An antibody Fv against a cyanobacterial thioredoxin

The surface covered by this antibody consisted of a helix rich in charged residues, the loop after it, part of a second helix and a short loop leading into a strand. The target was the thiol reductase thioredoxin from Cyanobacteriota, possibly a single domain of it.

Target sequence: MTSSTSTISTTAPYLDENDLDRLFASAPLLVVYCTAHWCGPCLTFEPYLDRLAREYAGRIRVVKLDTDLNPTAVTQLAIRSIPSVLVVREGKTVESIVGLVPYRRLCDLVNPFL

Starting design: VH: DVQLVESGGGLVQPGGSLRLSCTVSGISVSDYAITWVRQAPGKGLEYIGYILGNGATYYADSVKGRFTISKDTSKNTVYLQMNSLRAEDTAVYYCARLLVLRRALDLWGQGTLVTVSS VL: DIQMTQSPSTLSASVGDRVTITCQSSQNVYNGKALSWYQQKPGKAPKLLIYWANTLQSGVPSRFSGSGSGTEFTLTISSLQPDDFATYYCAGGFDINSWTFGQGTKLEIK

The two are predicted to dock like this:
């Protein structure tokens, strides 16, 4: 029996506009969690995105975007409210969801594109 | 420093083929999109196509079916294979980095001249 | 097909002048803002000046500015310098796969 310890990442990292330009061009499937530190519901939702990053390690890339620190990216991604989750493939958003959802709904968001 | 350097231009007969190279330093072609843009003598800029860091390619209708963009990540080089060349393909060919989120071409090579003539 | 039309095609001006170049698109650009401006001098590659309609690229002098949204965009040089005589291009992004340049505006010394 092989021990499959997934320790690649315990959390999805916060990235800026420059990092997002790179990932939009390079990631096969990218998940962007749009959040802000003042948003209480966003902070309680954040562990779901970290769980997604761990369970889908190697298949998707999960990142966080602080919308206060990245106002240009907010405009470029057309983010209207937080929390929200974008699924990006080949440089374009192919799915999105706004608000708090059960973890299963996050999985359903990405699974069709795997 | 990030640099893009085009090479492989020259004289070619109509109906011929030519492969251009865009050698990139300072960044990985696996991380960024590279775009080809051409400029006929005395004319404006014309988009040709691009390749994403993950390998997906896109082409302008004017060259679709005749031109192919590819890359060799071990050499950090993007290629433009041009087939069935015509006189109207005569141009300086530039490669440039496309910032996909910002939708801008922020870094350009110096260009390489392709002349299609008998 | 998508058309990007710059006006004027040629502009003569003197050092110190305020100049304005317009770019009109036959369709809305992506998110109304995916419009960039480039400067090209003879024998040289284009250089990015402005992206996302009005964001100044790093290292570009502040006398350059961009404005507009949707289908109509403007590049302004507030006080023309000798180094600014060049050809200017707009470029519109319409989706991730679609790019169009304007035909160019040549800015000449009067």
């Amino acid at each position: 029996m092989t021990s499959s310890t997934s320790t690649i990442s315990t959390t999805a990292p916060y990235l800026d506009e420059n990092d997002l330009d790179r990932l939009f061009a390079s990631a096969p499937l990218l998940v962007v969690y749009c959040t802000a530190h003042w948003c209480g519901p966003c902070l309680t939702f954040e562990p779901y995105l970290d769980r997604l990053a761990r369970e889908y390690a190697g298949r998707i890339r999960v990142v966080k975007l602080d919308t206060d620190l990245n106002p240009t990216a907010v405009t470029q991604l057309a983010i209207r409210s937080i929390p929200s989750v974008l699924v990006v493939r080949e440089g374009k958003t192919v799915e999105s969801i706004v608000g708090l959802v059960p973890y299963r709904r996050l999985c359903d968001l990405v699974n069709p594109f795997l | 420093d990030v640099q893009l350097v085009e090479s492989g231009g020259g004289l070619v007969q109509p109906g011929g083929s030519l492969r251009l190279s865009c050698t990139v330093s300072g960044i990985s072609v696996s991380d960024y999109a590279i775009t080809w843009v051409r400029q006929a003598p005395g004319k404006g800029l014309e988009y040709i196509g691009y390749i994403l860091g993950n390998g997906a390619t896109y082409y302008a209708d004017s060259v679709k079916g005749r031109f192919t963009i590819s890359k060799d990540t071990s050499k950090n080089t993007v290629y433009l294979q041009m087939n069935s060349l015509r006189a109207e393909d005569t141009a300086v060919y530039y490669c440039a980095r496309l910032l996909v989120l910002r939708r801008a071409l922020d870094l350009w090579g110096q260009g390489t001249l392709v002349t299609v003539s008998s | 097909d998508i058309q990007m039309t710059q006006s004027p095609s040629t502009l003569s001006a003197s050092v110190g002048d305020r100049v304005t170049i317009t770019c009109q698109s036959s369709q809305n650009v992506y998110n109304g803002k995916a419009l960039s401006w480039y400067q090209q001098k003879p024998g040289k590659a284009p250089k990015l000046l402005i992206y996302w309609a009005n964001t100044l690229q790093s290292g570009v002098p502040s006398r350059f500015s961009g404005s507009g949204s949707g289908t109509e965009f403007t590049l302004t040089i507030s006080s023309l310098q000798p180094d600014d005589f060049a050809t200017y291009y707009c470029a519109g992004g319409f989706d991730i796969n679609s790019w169009t340049f304007g035909q160019g505006t040549k800015l000449e010394i009067k």

Numbering is sequential along each chain shown and follows no antibody scheme. All structures and binding changes were computed from modelled interfaces, and none was measured.

At the start, CDR-H3 lay along the target helix bearing E17, D21 and F24, while CDR-H1 touched R22. CDR-H2 met target A25, S26 and E90, and the light chain reached T75, Q76, G91 and K92.

Heavy-chain T57I improved the modelled interface and was kept. Neither threonine nor isoleucine at this CDR-H2 position made steady contact with the target, so the contacts did not explain the gain.

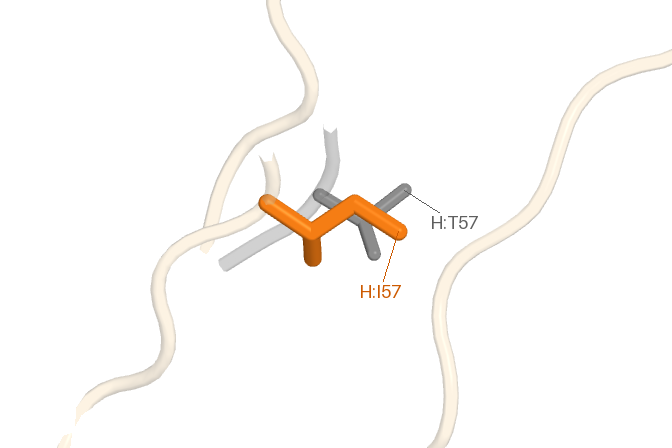
Heavy-chain T57I, with the old side chain gray and the new one orange; target residues, blue in the close-ups, are too distant to be drawn here. These views use one predicted model apiece and draw its polar contacts as dashes; only those that persist from model to model count as bonds in the text.

Light-chain N31A left computed binding about the same and was not adopted. The CDR-L1 asparagine had hydrogen-bonded to the backbone of target T75 and Q76, whereas alanine only grazed T75. Such exposed bonds compete with water, which may explain their small net value.

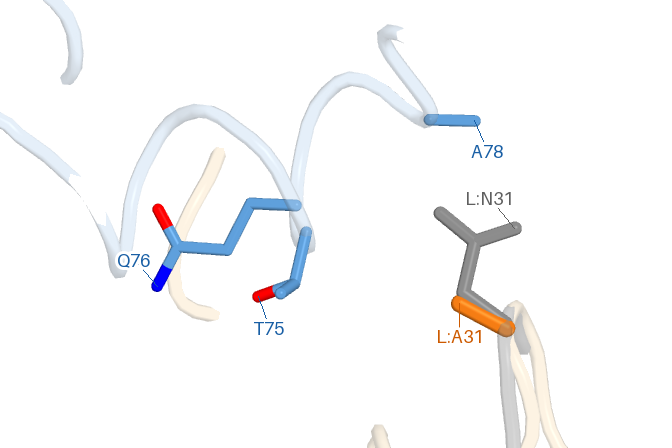
Light-chain N31A near target T75, Q76 and A78.

With heavy-chain L52I, computed binding went down, and leucine stayed. Both side chains rested against target A25 and E90. Isoleucine branches closer to the backbone and may have fitted this part of CDR-H2 less comfortably, although the contacts showed no difference.

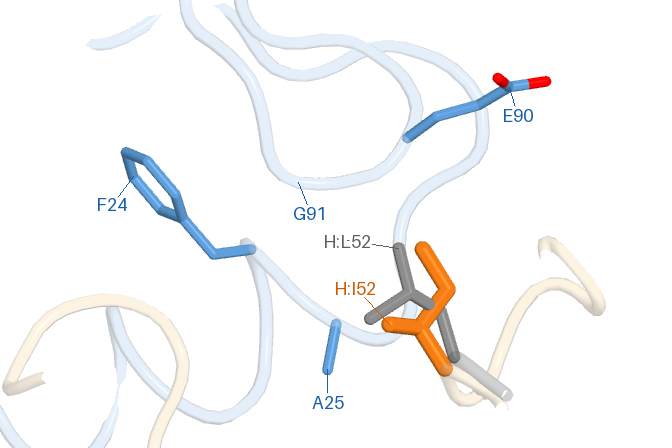
Heavy-chain L52I with target F24, A25, E90 and G91.

Light-chain T55K was predicted to be advantageous and joined T57I in the best design so far. The CDR-L2 threonine had no lasting target contact, but the longer lysine reached T72 on the second helix. Heavy-chain N54 also gained a hydrogen bond to the backbone of target A25. Reach plausibly mattered more than charge, since no salt bridge appeared.

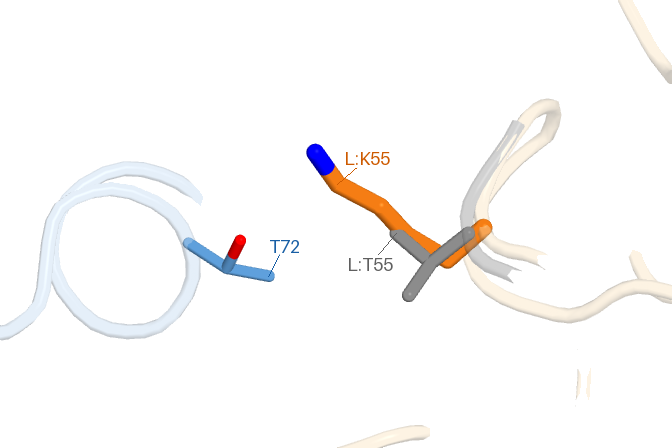
Light-chain T55K beside target T72.

Heavy-chain N54V/light-chain W99Y raised computed binding, and both substitutions were carried forward. In CDR-H2, valine gave up the asparagine side chain's hydrogen bonds to the backbone of target A25 and A27. It kept the main-chain bond to A25 and the contact with S26, and added P28, whose ring suits a nonpolar neighbour. Neither aromatic residue at light-chain 99, in CDR-L3, steadily touched the target. The credit could not be divided between the substitutions.

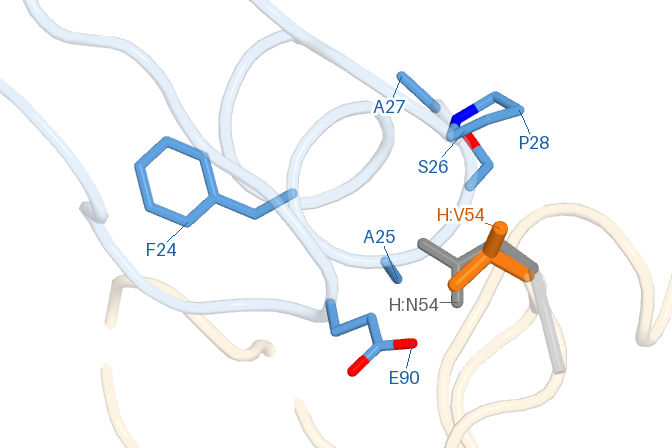
Heavy-chain N54V among target F24, A25, S26, A27, P28 and E90.

The modelled interface deteriorated with heavy-chain D31N/L52I, and the pair was dropped. In CDR-H1, asparagine retained the contact with target R22 and added S26. Isoleucine still met A25 and E90, but heavy-chain V100 lost its contact with A25. L52I had already been unfavourable alone and was the likelier cause, while the separate effect of D31N remained unknown.

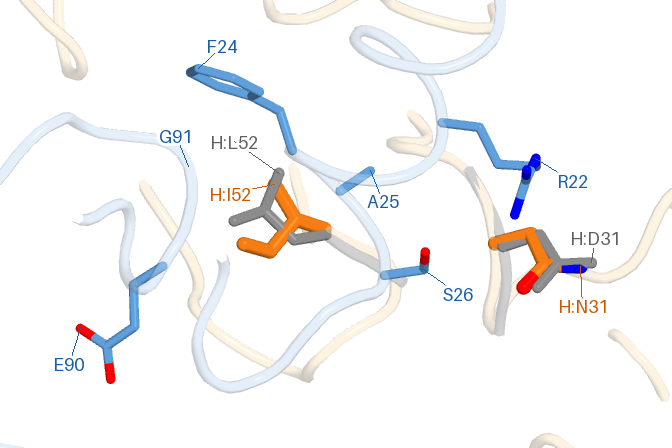
Heavy-chain D31N/L52I with target R22, F24, A25, S26, E90 and G91.

Heavy-chain G53Y/L99V was predicted to be severely damaging and was discarded. G53 had formed a main-chain hydrogen bond with target A25, and L99 in CDR-H3 had leaned on D21. The variant could not be placed reliably, leaving its contacts unknown. A tyrosine ring may have been too bulky where the backbones approached so closely, but neither substitution was tested alone.

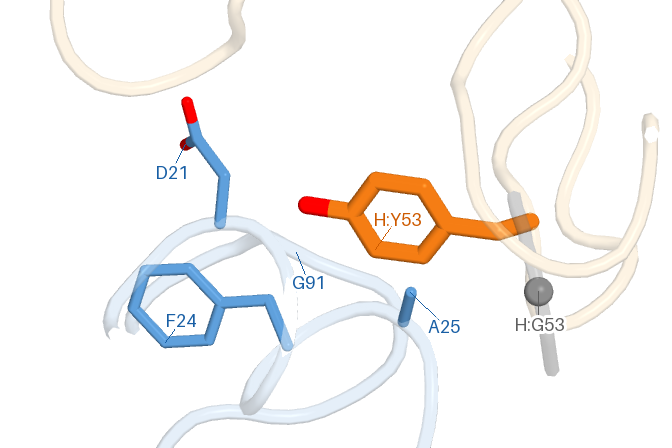
Heavy-chain G53Y near target D21, F24, A25 and G91.

Computed binding fell sharply with heavy-chain L52Y/R102Y, which was also set aside. Besides replacing the leucine against target A25 and E90, this variant removed a CDR-H3 arginine that formed salt bridges with E17 and D21 and a hydrogen bond with N18. No trustworthy binding geometry emerged. Crowding at 52, loss of positive charge at 102, or both could have been responsible.

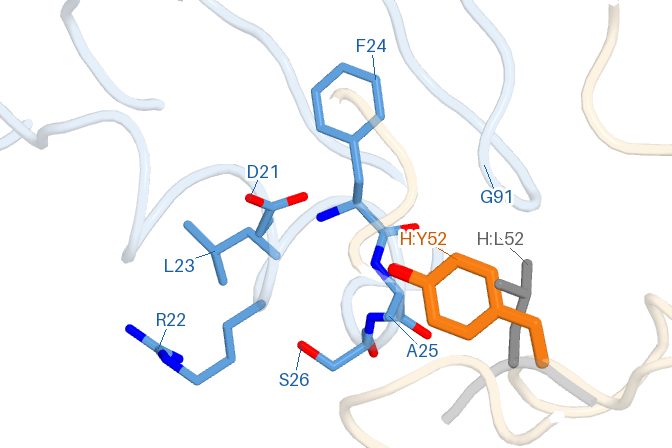
Heavy-chain L52Y, with the variant laid onto the earlier design's pose, beside target D21, R22, L23, F24, A25, S26 and G91.

Heavy-chain R102K was predicted to be tolerated, without displacing the best design so far. Lysine preserved the salt bridge to target E17, the hydrogen bond to N18 and the bond from its own backbone to D21. The salt bridge to D21 disappeared, as did the contact between heavy-chain L99 and D21. Either long, positive side chain apparently suited this acidic patch.

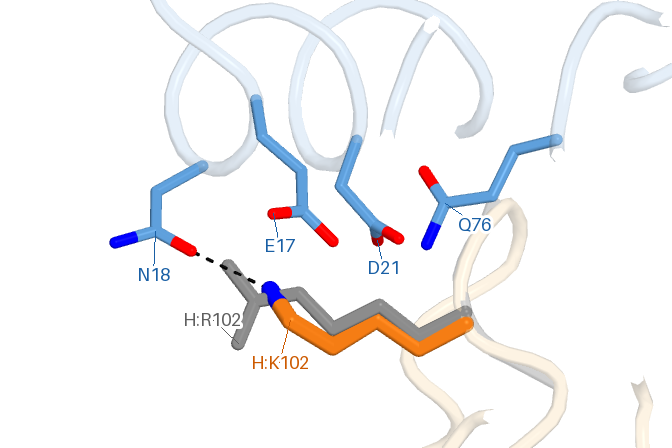
Heavy-chain R102K with target E17, N18, D21 and Q76.

Heavy-chain L52N/V54G made the modelled interface deteriorate greatly and was rejected. Asparagine touched target A25 but no longer E90, and glycine kept the main-chain bond to A25 while losing S26 and P28. Heavy-chain Y58 also lost its hydrogen bond to the E90 backbone. Removing both nonpolar side chains probably loosened CDR-H2, though their individual shares were unresolved.

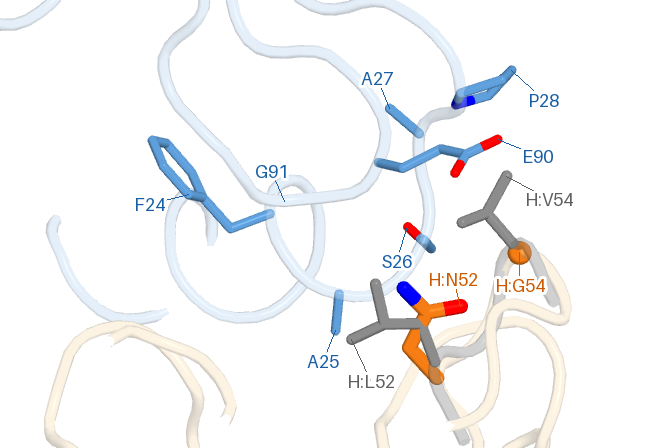
Heavy-chain L52N/V54G among target F24, A25, S26, A27, P28, E90 and G91.

Light-chain I96V brought no clear change in computed binding, so isoleucine remained. It had lain against target G91 and K92, and the shorter valine touched only K92. This CDR-L3 position seemed able to spare a little bulk.

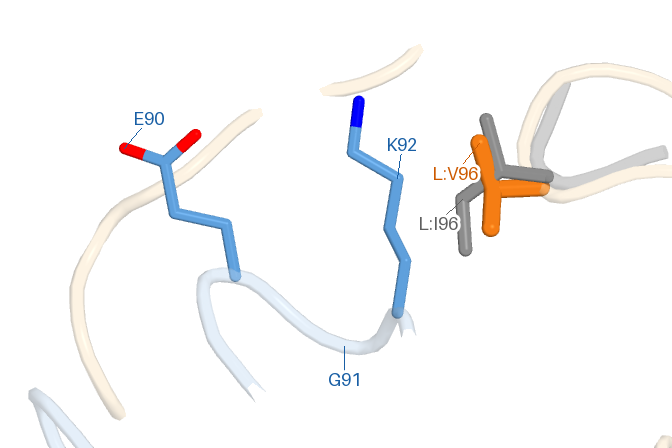
Light-chain I96V beside target E90, G91 and K92.

Light-chain Y30I was expected neither to help nor to hurt, and was not kept. The CDR-L1 tyrosine had merely brushed target Q76, and isoleucine made no persistent contact, so there was probably little to lose.

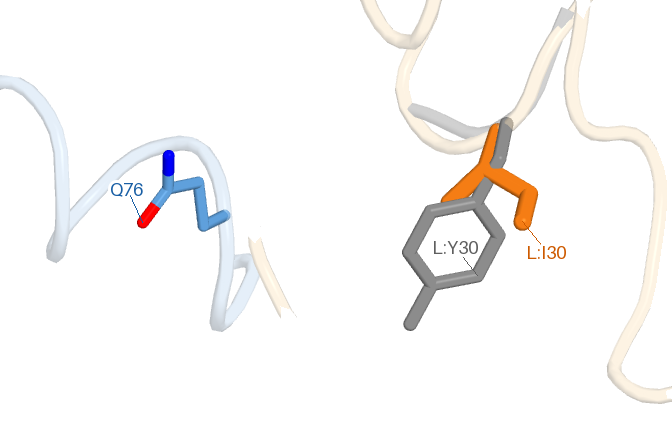
Light-chain Y30I near target Q76.

For heavy-chain D31I, the prediction was again neutral, and aspartate was retained. Both residues lay against target R22, and heavy-chain V54 picked up a contact with A27 in the variant. The aspartate had formed no salt bridge with R22, which may be why its charge was dispensable.

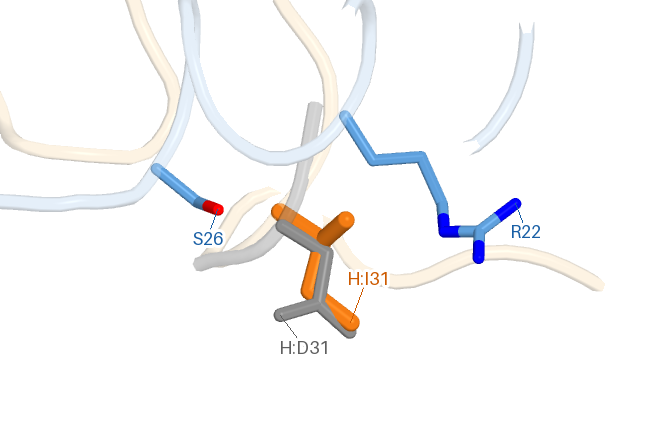
Heavy-chain D31I with target R22 and S26.

Heavy-chain L101M/R102Y was expected to hurt badly and went no further. L101 had nestled among target L20, D21, F24, Q76 and L77, linking the helices, with its backbone bonded to D21. Methionine is more flexible, and tyrosine cannot supply the salt bridges of R102, but the variant's placement was too uncertain to show new contacts. R102Y featured in both this loss and an earlier one, making it a suspect, although it was never isolated.

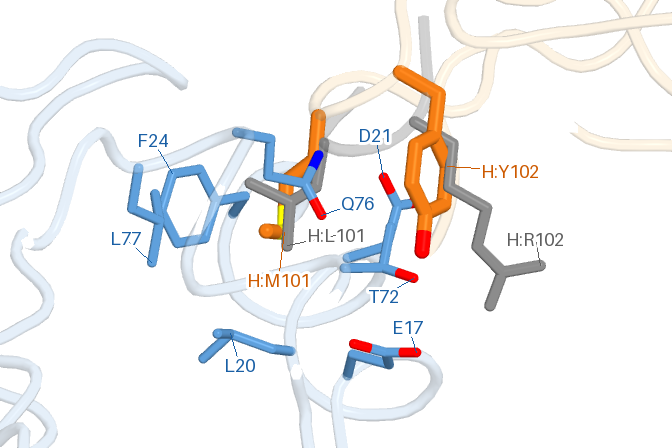
Heavy-chain L101M/R102Y with target E17, L20, D21, F24, T72, Q76 and L77.

Heavy-chain L99G held computed binding roughly level and was not taken up. Leucine had pressed against target D21, whereas glycine hardly reached it, and heavy-chain R102 lost its salt bridge to D21. As with R102K, that bridge appeared expendable. The result also cast suspicion on G53Y in the earlier G53Y/L99V pair, although valine need not behave like glycine.

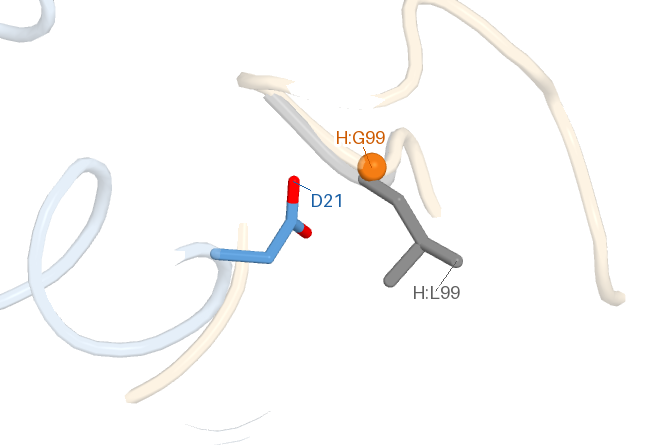
Heavy-chain L99G beside target D21.

The best design overall combined heavy-chain N54V/T57I with light-chain T55K/W99Y. Its computed binding was far better than that of the starting design, and its interface was modelled with confidence.

Final design: VH: DVQLVESGGGLVQPGGSLRLSCTVSGISVSDYAITWVRQAPGKGLEYIGYILGVGAIYYADSVKGRFTISKDTSKNTVYLQMNSLRAEDTAVYYCARLLVLRRALDLWGQGTLVTVSS VL: DIQMTQSPSTLSASVGDRVTITCQSSQNVYNGKALSWYQQKPGKAPKLLIYWANKLQSGVPSRFSGSGSGTEFTLTISSLQPDDFATYYCAGGFDINSYTFGQGTKLEIK

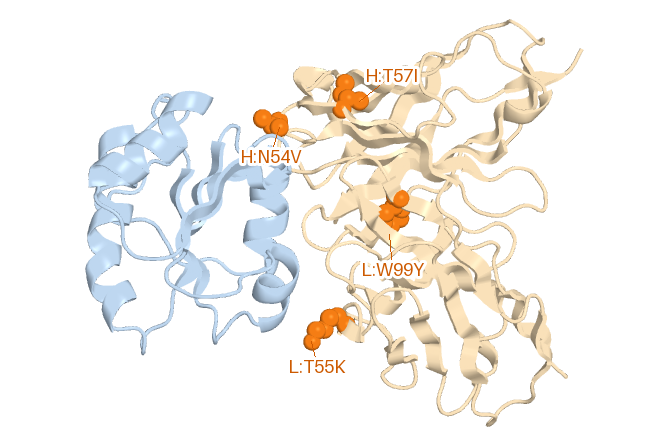
The whole final complex, with the target pale blue, the binder pale orange and the side chains that differ from the start as orange spheres.

Along the target's first helix, the predictions favoured arginine or lysine at heavy-chain 102, facing E17 and N18. The backbone of heavy-chain 100 to 102 gripped D21, and L101 occupied the nonpolar patch around L20, F24 and L77. Near target A25, the preferred arrangement had leucine at heavy-chain 52, glycine at 53 and valine at 54 reaching P28, though the evidence for 53, 54 and 101 came only from paired substitutions. Lysine at light-chain 55, reaching target T72, was favoured, as was isoleucine at heavy-chain 57 for reasons unseen.

Heavy-chain 31 and 99 and light-chain 30, 31 and 96 each accepted a substitution with little predicted effect. The predictions argued against isoleucine at heavy-chain 52, against stripping the nonpolar side chains from 52 and 54 together, and against the combinations that put tyrosine at heavy-chain 52, 53 or 102.